Interviewer: What is the target, and where does the antibody sit?

Designer: It is a DUF2141 domain-containing protein. The site combines several strands with neighboring loops, offering nonpolar side chains flanked by arginines. All structures and binding effects here are computed, not measured.

Interviewer: The target sequence is: MGLGAGLALPARAASLQLNFPDLKPVGQIAWAIHSDAAAWARRGPPLRSGVARVGSPVVVDLPAGQYGVMAYHDRNSDLKLNTLPIGLPTEPYGFSNNSRGRFGPPSWEAARFTLPAEGLQQSIRLR

The starting Fv, numbered sequentially along each chain, is: VH: QVQLVQSGAEVKKPGSSVKVSCKASGGENEIHLAIWVRQAPGQGLEWMGRIITESGTTNYAQKFQGRVTITADKSTTTAYMELSSLRSEDTAVYYCARLVVTPFFSGILDWGQGTLVTVSS VL: DIQMTQSPSTLSASVGDRVTITCRASQSISSNLAWYQQKPGKAPKLLIYKANKLQSGVPSRFSGSGSGTEFTLTISSLQPDDFATYYCQQYYSTRLTFGQGTKLEIK

Predicted structure:
């Protein structure tokens, strides 16, 4: 495509749809999207985040690229991932590619996926 | 980076109400979780309440229950805080802020510039 | 609500000093604690989350520790830019609360 010289073009936005199937219709879903392996490993601030109703898809417009998703089912609407005294989560949670870690989130390599220019739908099971 | 721009300073009489606005702009301009925090002169930070913008669900500090109303308008990406029955001790800077929550992170990442509300007789 | 108590209320120190600020919660909050820095006339800035994790862009001289009810913020070698007021804040409860603040002043 011919484009004017000297203009910076924005990255084309692609539509990412996240579905969180098979949840009781109570509470809400807290979700986060990372594009940075270091922030993922540190469990730091995400690129995008939000709160969604159970049963509603999450749709986010992002440039085509690499992303990782984490989310949990905030069943009691307290906006925190509840745990047992030993630190194990008591609320359902999950990650992109339905990946899981042993003692925390899965690696970036396990969780990351490519969002192509035409968009992508990913279903993430929270357990 | 999101920018939170608040409405301007106000001078109010005791017994009246104030409504402060907070508009999100910049790259990501959605606020999913908005909180309001105030700071009286020479004093610390005091959380007032929170709204989940998708559902309109609010949670207020006990101290403000019955006097504060927090609302949001998704179409304009603006949150509002209204405080009624104003008293002199309500003189403070009022901040809106964006709370970010993930399974492993929670933090107040973006703060508005603050709105001074002066309540004088 | 969960009460957060900071000590000291005011701390005088010199550039180069190691300073420690403490924060006590009225009940266990696990590690759900954040630290903020506030300079006069400006909004607070996040320093530390989850009790001991350093926010991006924050100098490594800042560190946090603790869990349960007792928490500390440490500045290993105080710099001129660090004179400010510091707040702890719990996010264990849906009703967020802040400590009363610690003003760090130049000696």
């Amino acid at each position: 495509m011919g484009l004017g010289a000297g203009l910076a073009l924005p990255a084309r936005a692609a539509s990412l749809q996240l579905n969180f199937p098979d949840l009781k219709p109570v509470g809400q879903i807290a979700w986060a999207i990372h594009s940075d392996a270091a922030a993922w490993a540190r469990r730091g601030p995400p690129l995008r985040s939000g709160v969604a109703r159970v049963g509603s898809p999450v749709v986010v417009d992002l440039p085509a690229g690499q992303y990782g998703v984490m989310a949990y089912h905030d069943r009691n609407s307290d906006l925190k991932l509840n745990t047992l005294p030993i630190g194990l989560p008591t609320e359902p949670y999950g990650f992109s590619n339905n990946s899981r870690g042993r003692f925390g989130p899965p690696s970036w390599e396990a969780a990351r996926f490519t969002l192509p220019a035409e968009g992508l739908q990913q279903s993430i099971r929270l357990r | 980076q999101v920018q939170l721009v608040q409405s301007g300073a106000e001078v109010k009489k005791p017994g009246s109400s104030v409504k402060v606005s907070c508009k999100a702009s910049g790259g990501e301009n959605e606020i999913h979780l908005a909180i309001w925090v105030r700071q009286a002169p020479g004093q610390g930070l005091e959380w007032m309440g929170r709204i989940i913008t998708e559902s309109g669900t609010t949670n207020y500090a006990q101290k403000f229950q019955g006097r504060v109303t927090i609302t949001a308008d998704k179409s304009t990406t603006t949150a509002y805080m209204e405080l009624s029955s104003l008293r002199s001790e309500d003189t403070a800077v009022y901040y809106c802020a964006r709370l970010v929550v993930t399974p492993f992170f929670s933090g107040i990442l973006d703060w508005g510039q603050g709105t001074l509300v002066t309540v004088s007789s | 609500d969960i009460q957060m108590t900071q000590s000291p209320s005011t701390l005088s120190a010199s550039v180069g000093d190691r300073v420690t600020i403490t924060c006590r919660a009225s009940q266990s909050i696990s590690s759900n604690l954040a630290w903020y820095q506030q300079k006069p006339g400006k909004a607070p800035k996040l320093l530390i989350y989850k009790a001991n994790k350093l926010q991006s862009g924050v100098p490594s001289r800042f560190s946090g520790s603790g869990s349960g009810t007792e928490f500390t913020l440490t500045i290993s070698s105080l710099q001129p830019d660090d004179f400010a007021t510091y707040y702890c804040q719990q996010y264990y409860s849906t009703r967020l609360t802040f400590g009363q603040g610690t003003k760090l002043e130049i000696k």

The first substitution is VH R98W. What happens?

Designer: R98, in CDR-H3, only grazes target S49. Tryptophan brings a large predicted loss, with no reliable placement of the antibody. That faint contact cannot explain it; perhaps arginine supports the loop's shape.

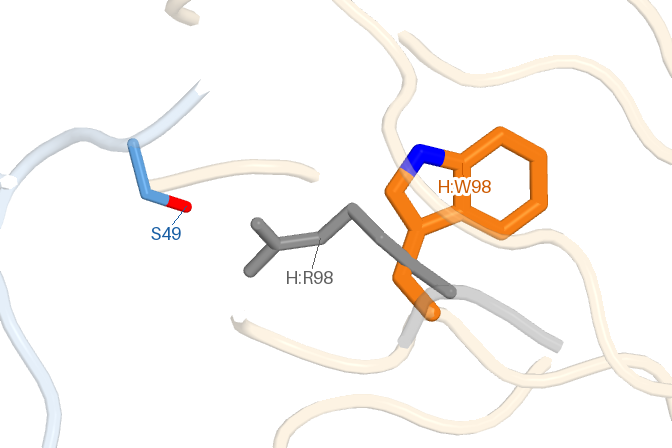
VH R98W near target S49, with the old side chain gray, the new one orange and target residues blue. Dashes in these pictures mark polar contacts in a single prediction; only those that persist from model to model count as bonds in the text.

Interviewer: What about VH P103G/F104M with VL Y49Q?

Designer: In CDR-H3, P103 rests on target M70, A71 and Y72, and F104 on R43, M70, F95 and P105. Framework Y49 covers target G44 and P45. Predicted binding is much weaker, and the pose is uncertain. Losing so much ring surface probably hurts, but no single substitution can be blamed.

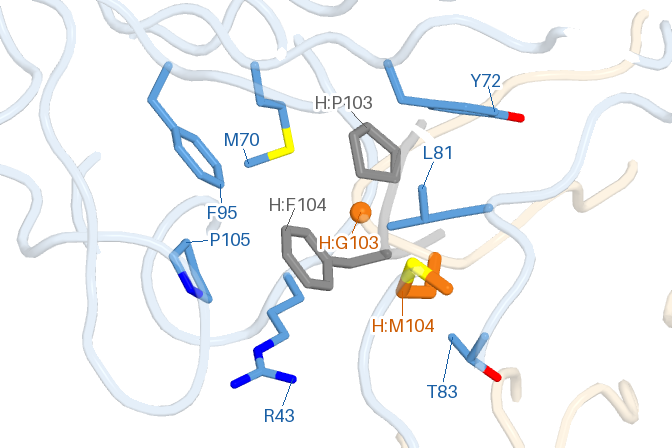
VH P103G/F104M overlaid on the baseline pose, near target M70, Y72 and F95.

Interviewer: And VL Y49V alone?

Designer: This removes the ring lying over target G44 and P45, and gives a poorer predicted binder. Valine makes no lasting contact, although VH H32 and F104 gain some elsewhere. It is probably too short to reach that loop.

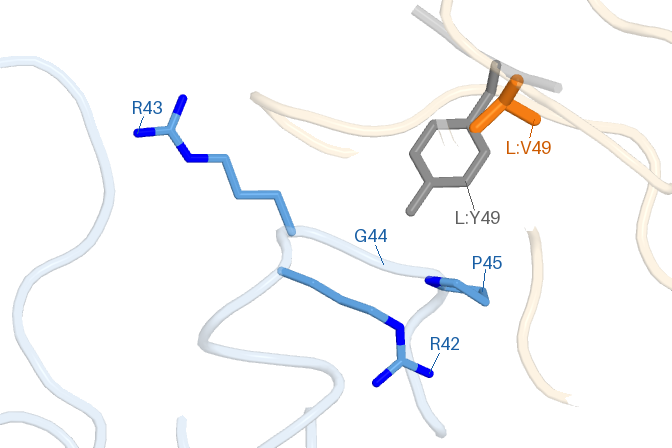
VL Y49V beside target G44 and P45.

Interviewer: How does VH E30R with VL K53P/L96Y fare?

Designer: K53, in CDR-L2, brushes target R42, while E30 in CDR-H1 and L96 in CDR-L3 have no persistent contact. The variant comes out ahead in the prediction and becomes the baseline. None of the new residues engages the target steadily, so contacts explain neither the gain nor which substitution supplies it.

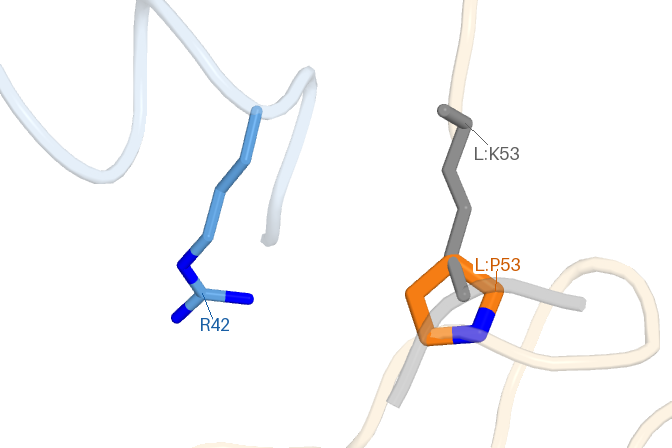
VL K53P near target R42.

Interviewer: Next is VH V100S/T102I with VL Y49H.

Designer: V100 touches target P46, T102 touches A32 and P46, and Y49 now hydrogen-bonds to R42 besides covering G44 and P45. Predicted affinity is far lower, and no trustworthy pose emerges. Packing around the target's prolines may be disrupted, though the effects cannot be separated.

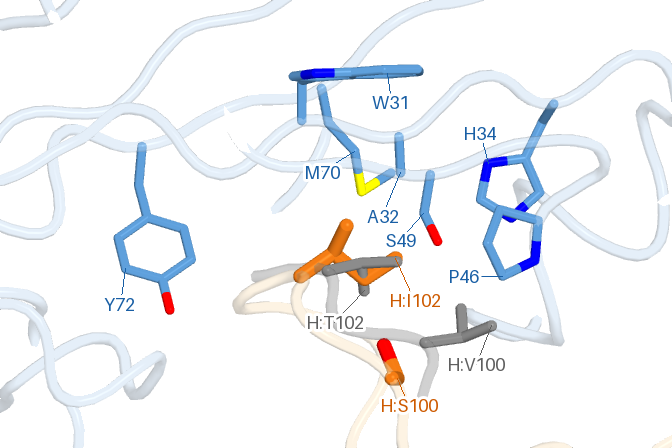
VH V100S/T102I near target A32, P46 and S49.

Interviewer: What does VH L99I do?

Designer: L99, in CDR-H3, has no regular contact with the target. The result is a predicted loss. Isoleucine makes none either, but VH L33 and I52 leave target V51, and VH R50 trades its L79 contact for a hydrogen bond to the D78 backbone. Branching nearer the main chain may disturb the surrounding loops.

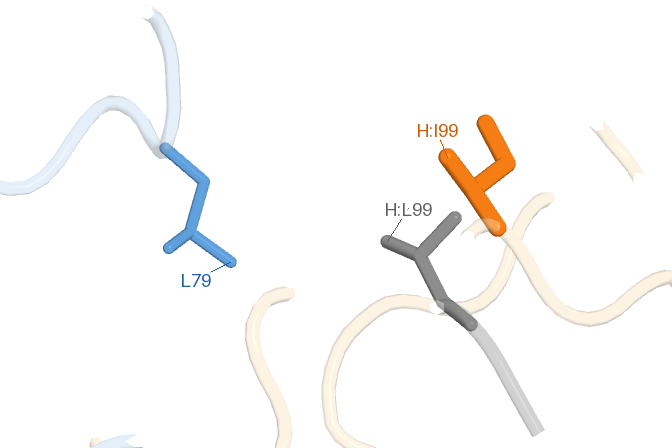
VH L99I near target L79.

Interviewer: And VH E54Q?

Designer: E54, in CDR-H2, forms a salt bridge with target R53 here. With glutamine, predicted binding is weaker. It merely skims target V51, VH L33 loses V51, and VH R50 again shifts from L79 to D78. Glutamine seems to give up the charge pairing without supplying useful packing.

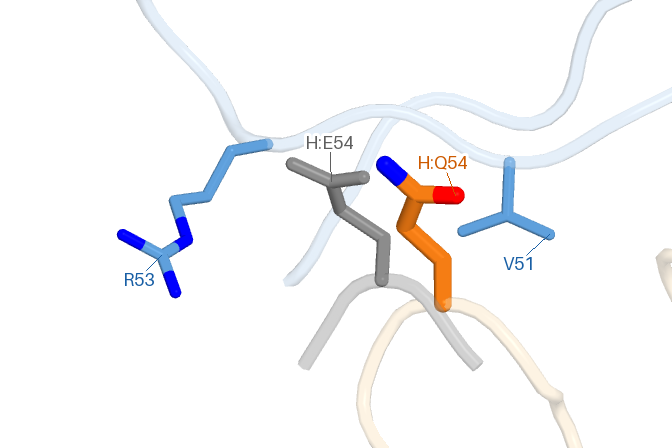
VH E54Q beside target V51 and R53.

Interviewer: What happens with VH F105D?

Designer: F105, in CDR-H3, lies against target G44 and P45. The variant falls far behind in the prediction. Aspartate hardly reaches target R43, and the pose shifts, with VH L33 losing V51 and L79 as other contacts form. A small charged group is probably a poor substitute for a ring against glycine and proline, even near an arginine.

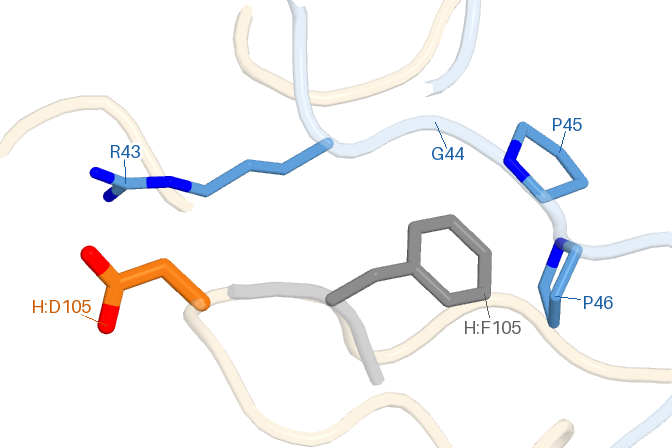
VH F105D beside target R43, G44 and P45.

Interviewer: How about VH L33Y?

Designer: L33, in CDR-H1, spans target V51 and L79. The predicted loss is large. Tyrosine keeps both contacts and adds packing and a hydrogen bond at the G50 backbone, while VH E28 stops packing against target R48. The contacts do not account for so large a drop, though the ring may crowd the site.

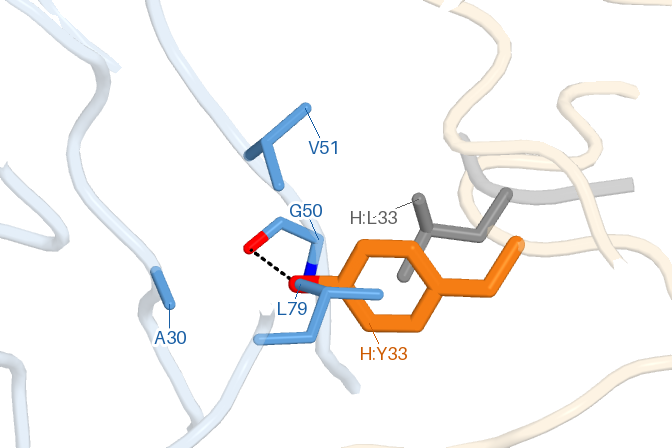
VH L33Y among target G50, V51 and L79.

Interviewer: Then comes VH L33W/V101G/F104Y.

Designer: L33 meets target V51 and L79, V101 meets Y72 and L79, and F104 sits by M70 and F95. This is a much poorer predicted binder, without a dependable pose. Added bulk at 33, lost packing at 101 or the new hydroxyl at 104 could each contribute.

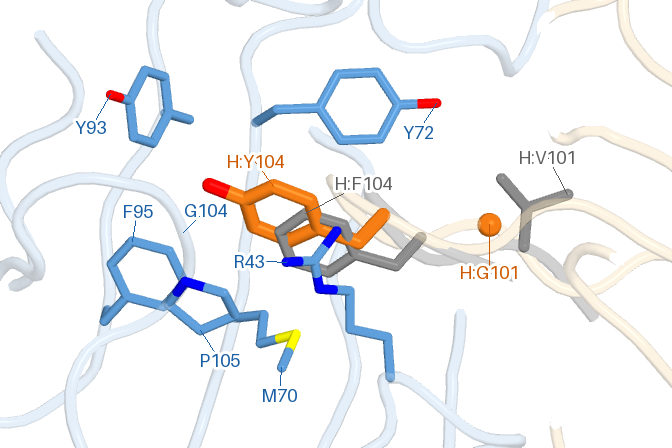
VH V101G/F104Y near target M70, Y72 and F95.

Interviewer: What about VH V100W?

Designer: Valine touches only target P46. Predicted binding is essentially unchanged, so the baseline stays. Tryptophan keeps P46 and extends to R48 and S49, with small rearrangements along CDR-H3. There seems to be room here, but filling it earns nothing.

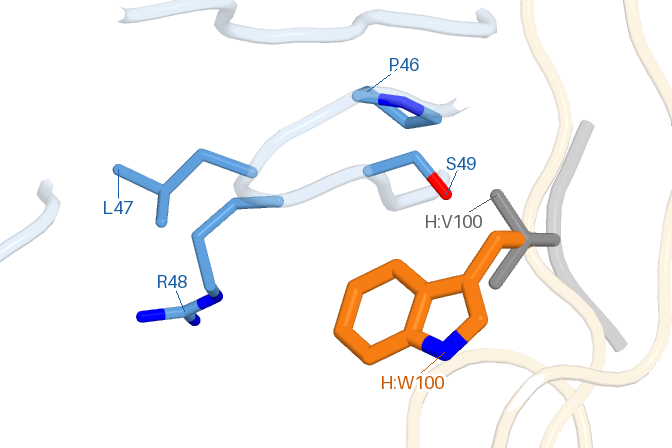
VH V100W beside target P46, R48 and S49.

Interviewer: And VH F104N?

Designer: The phenylalanine nestles among target R43, M70, F95 and P105. Predicted affinity is much lower with asparagine, which retains only R43. A short polar side chain probably leaves this greasy pocket unfilled.

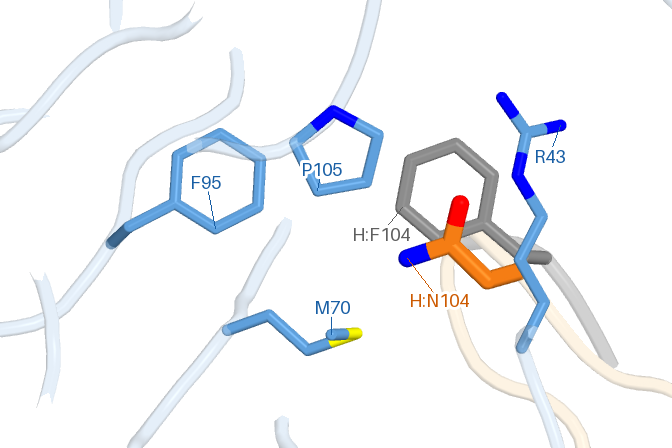
VH F104N with target R43, M70, F95 and P105.

Interviewer: What does VH P103I give?

Designer: Proline sits on target M70, A71 and Y72. The substitution is a predicted gain and joins the baseline. Isoleucine keeps those contacts and also reaches L81 and F95, so it likely fills the hydrophobic surface more completely.

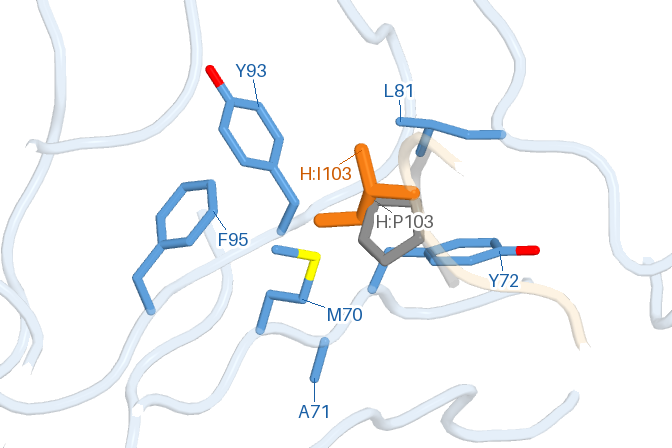
VH P103I among target M70, Y72, L81 and F95.

Interviewer: How does VH E54V fare?

Designer: In this baseline, E54 only lightly touches target V51 and R53. Predicted binding is stronger, and valine is carried forward. It presses against both residues, and its backbone hydrogen-bonds to R53, although VH I103 loses L81. Set beside glutamine, this suggests that compact nonpolar packing can more than replace the charge.

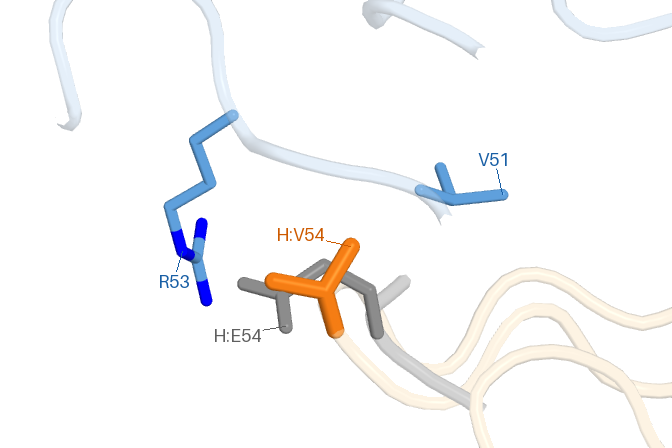
VH E54V beside target V51 and R53.

Interviewer: What about VH N29F/H32P/L33V?

Designer: In CDR-H1, N29 has no stable contact, H32 lies on target G50 and hydrogen-bonds to the V51 backbone, and L33 spans V51 and L79. Predicted affinity is about level, and the baseline stands. F29 stays unengaged, P32 keeps G50 and V33 keeps L79. Their links to V51 may be dispensable, or the substitutions may offset one another.

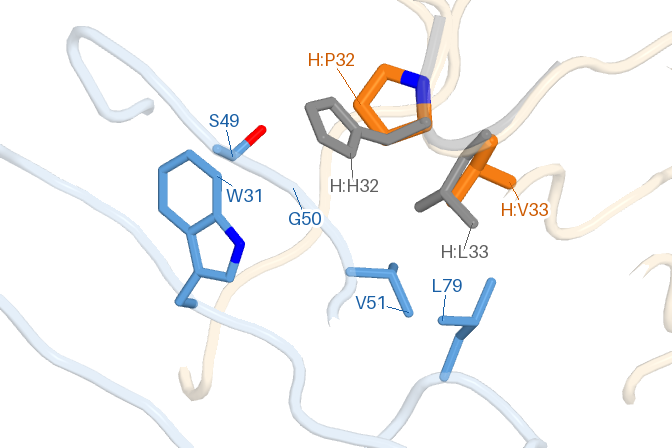
VH H32P/L33V near target G50, V51 and L79.

Interviewer: And VH V100N?

Designer: Valine again rests on target P46. The variant comes out far behind in the prediction. Asparagine keeps P46 and hydrogen-bonds to S49, but VH V101 loses target L79 as nearby contacts rearrange. Since tryptophan is tolerated, polarity is a likelier problem than size.

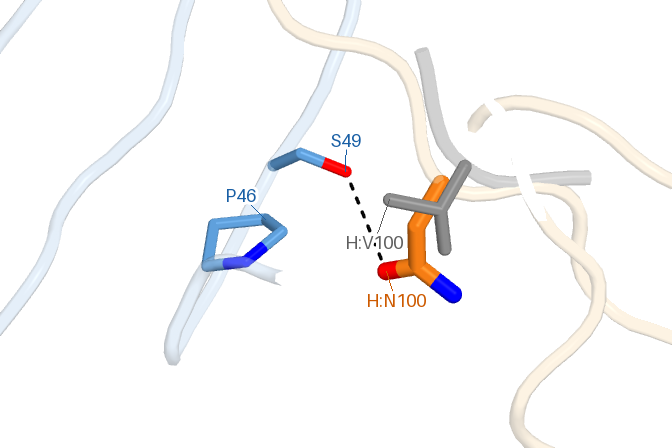
VH V100N beside target P46 and S49.

Interviewer: Which design is best overall?

Designer: The one carrying VH E30R/E54V/P103I and VL K53P/L96Y. It is a far better predicted binder than the start, with a confidently modelled interface. Its sequence is: VH: QVQLVQSGAEVKKPGSSVKVSCKASGGENRIHLAIWVRQAPGQGLEWMGRIITVSGTTNYAQKFQGRVTITADKSTTTAYMELSSLRSEDTAVYYCARLVVTIFFSGILDWGQGTLVTVSS VL: DIQMTQSPSTLSASVGDRVTITCRASQSISSNLAWYQQKPGKAPKLLIYKANPLQSGVPSRFSGSGSGTEFTLTISSLQPDDFATYYCQQYYSTRYTFGQGTKLEIK

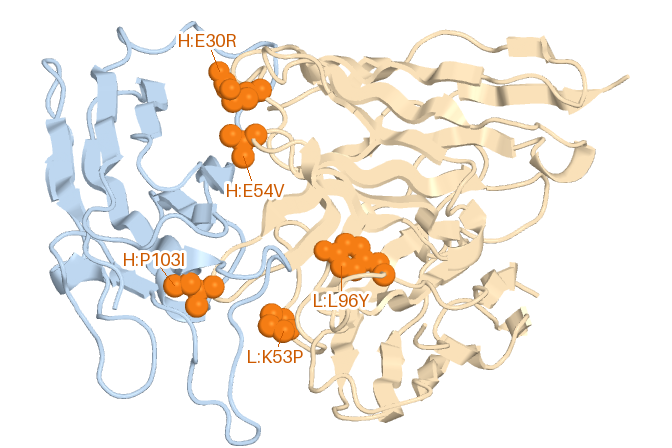
The final complex, with the target pale blue, the binder pale orange and side chains that differ from the start as orange spheres.

Interviewer: What does this target want from a binder?

Designer: The predictions favor a hydrophobic CDR-H3, with isoleucine at VH 103 and phenylalanine at 104 covering the patch around target M70, Y72 and F95. They favor aromatic rings at VH 105 and VL 49 against target G44 and P45, and a nonpolar residue at VH 100 beside P46. Around target V51 and L79, they prefer modest aliphatic side chains, such as VH L33, V54 and V101.

They disfavor small polar or charged replacements at VH 100, 104 and 105, large rings at VH 33, and a short side chain at VL 49. VH R98 and L99 appear worth keeping despite little direct contact. An added hydrogen bond does not by itself ensure stronger predicted binding.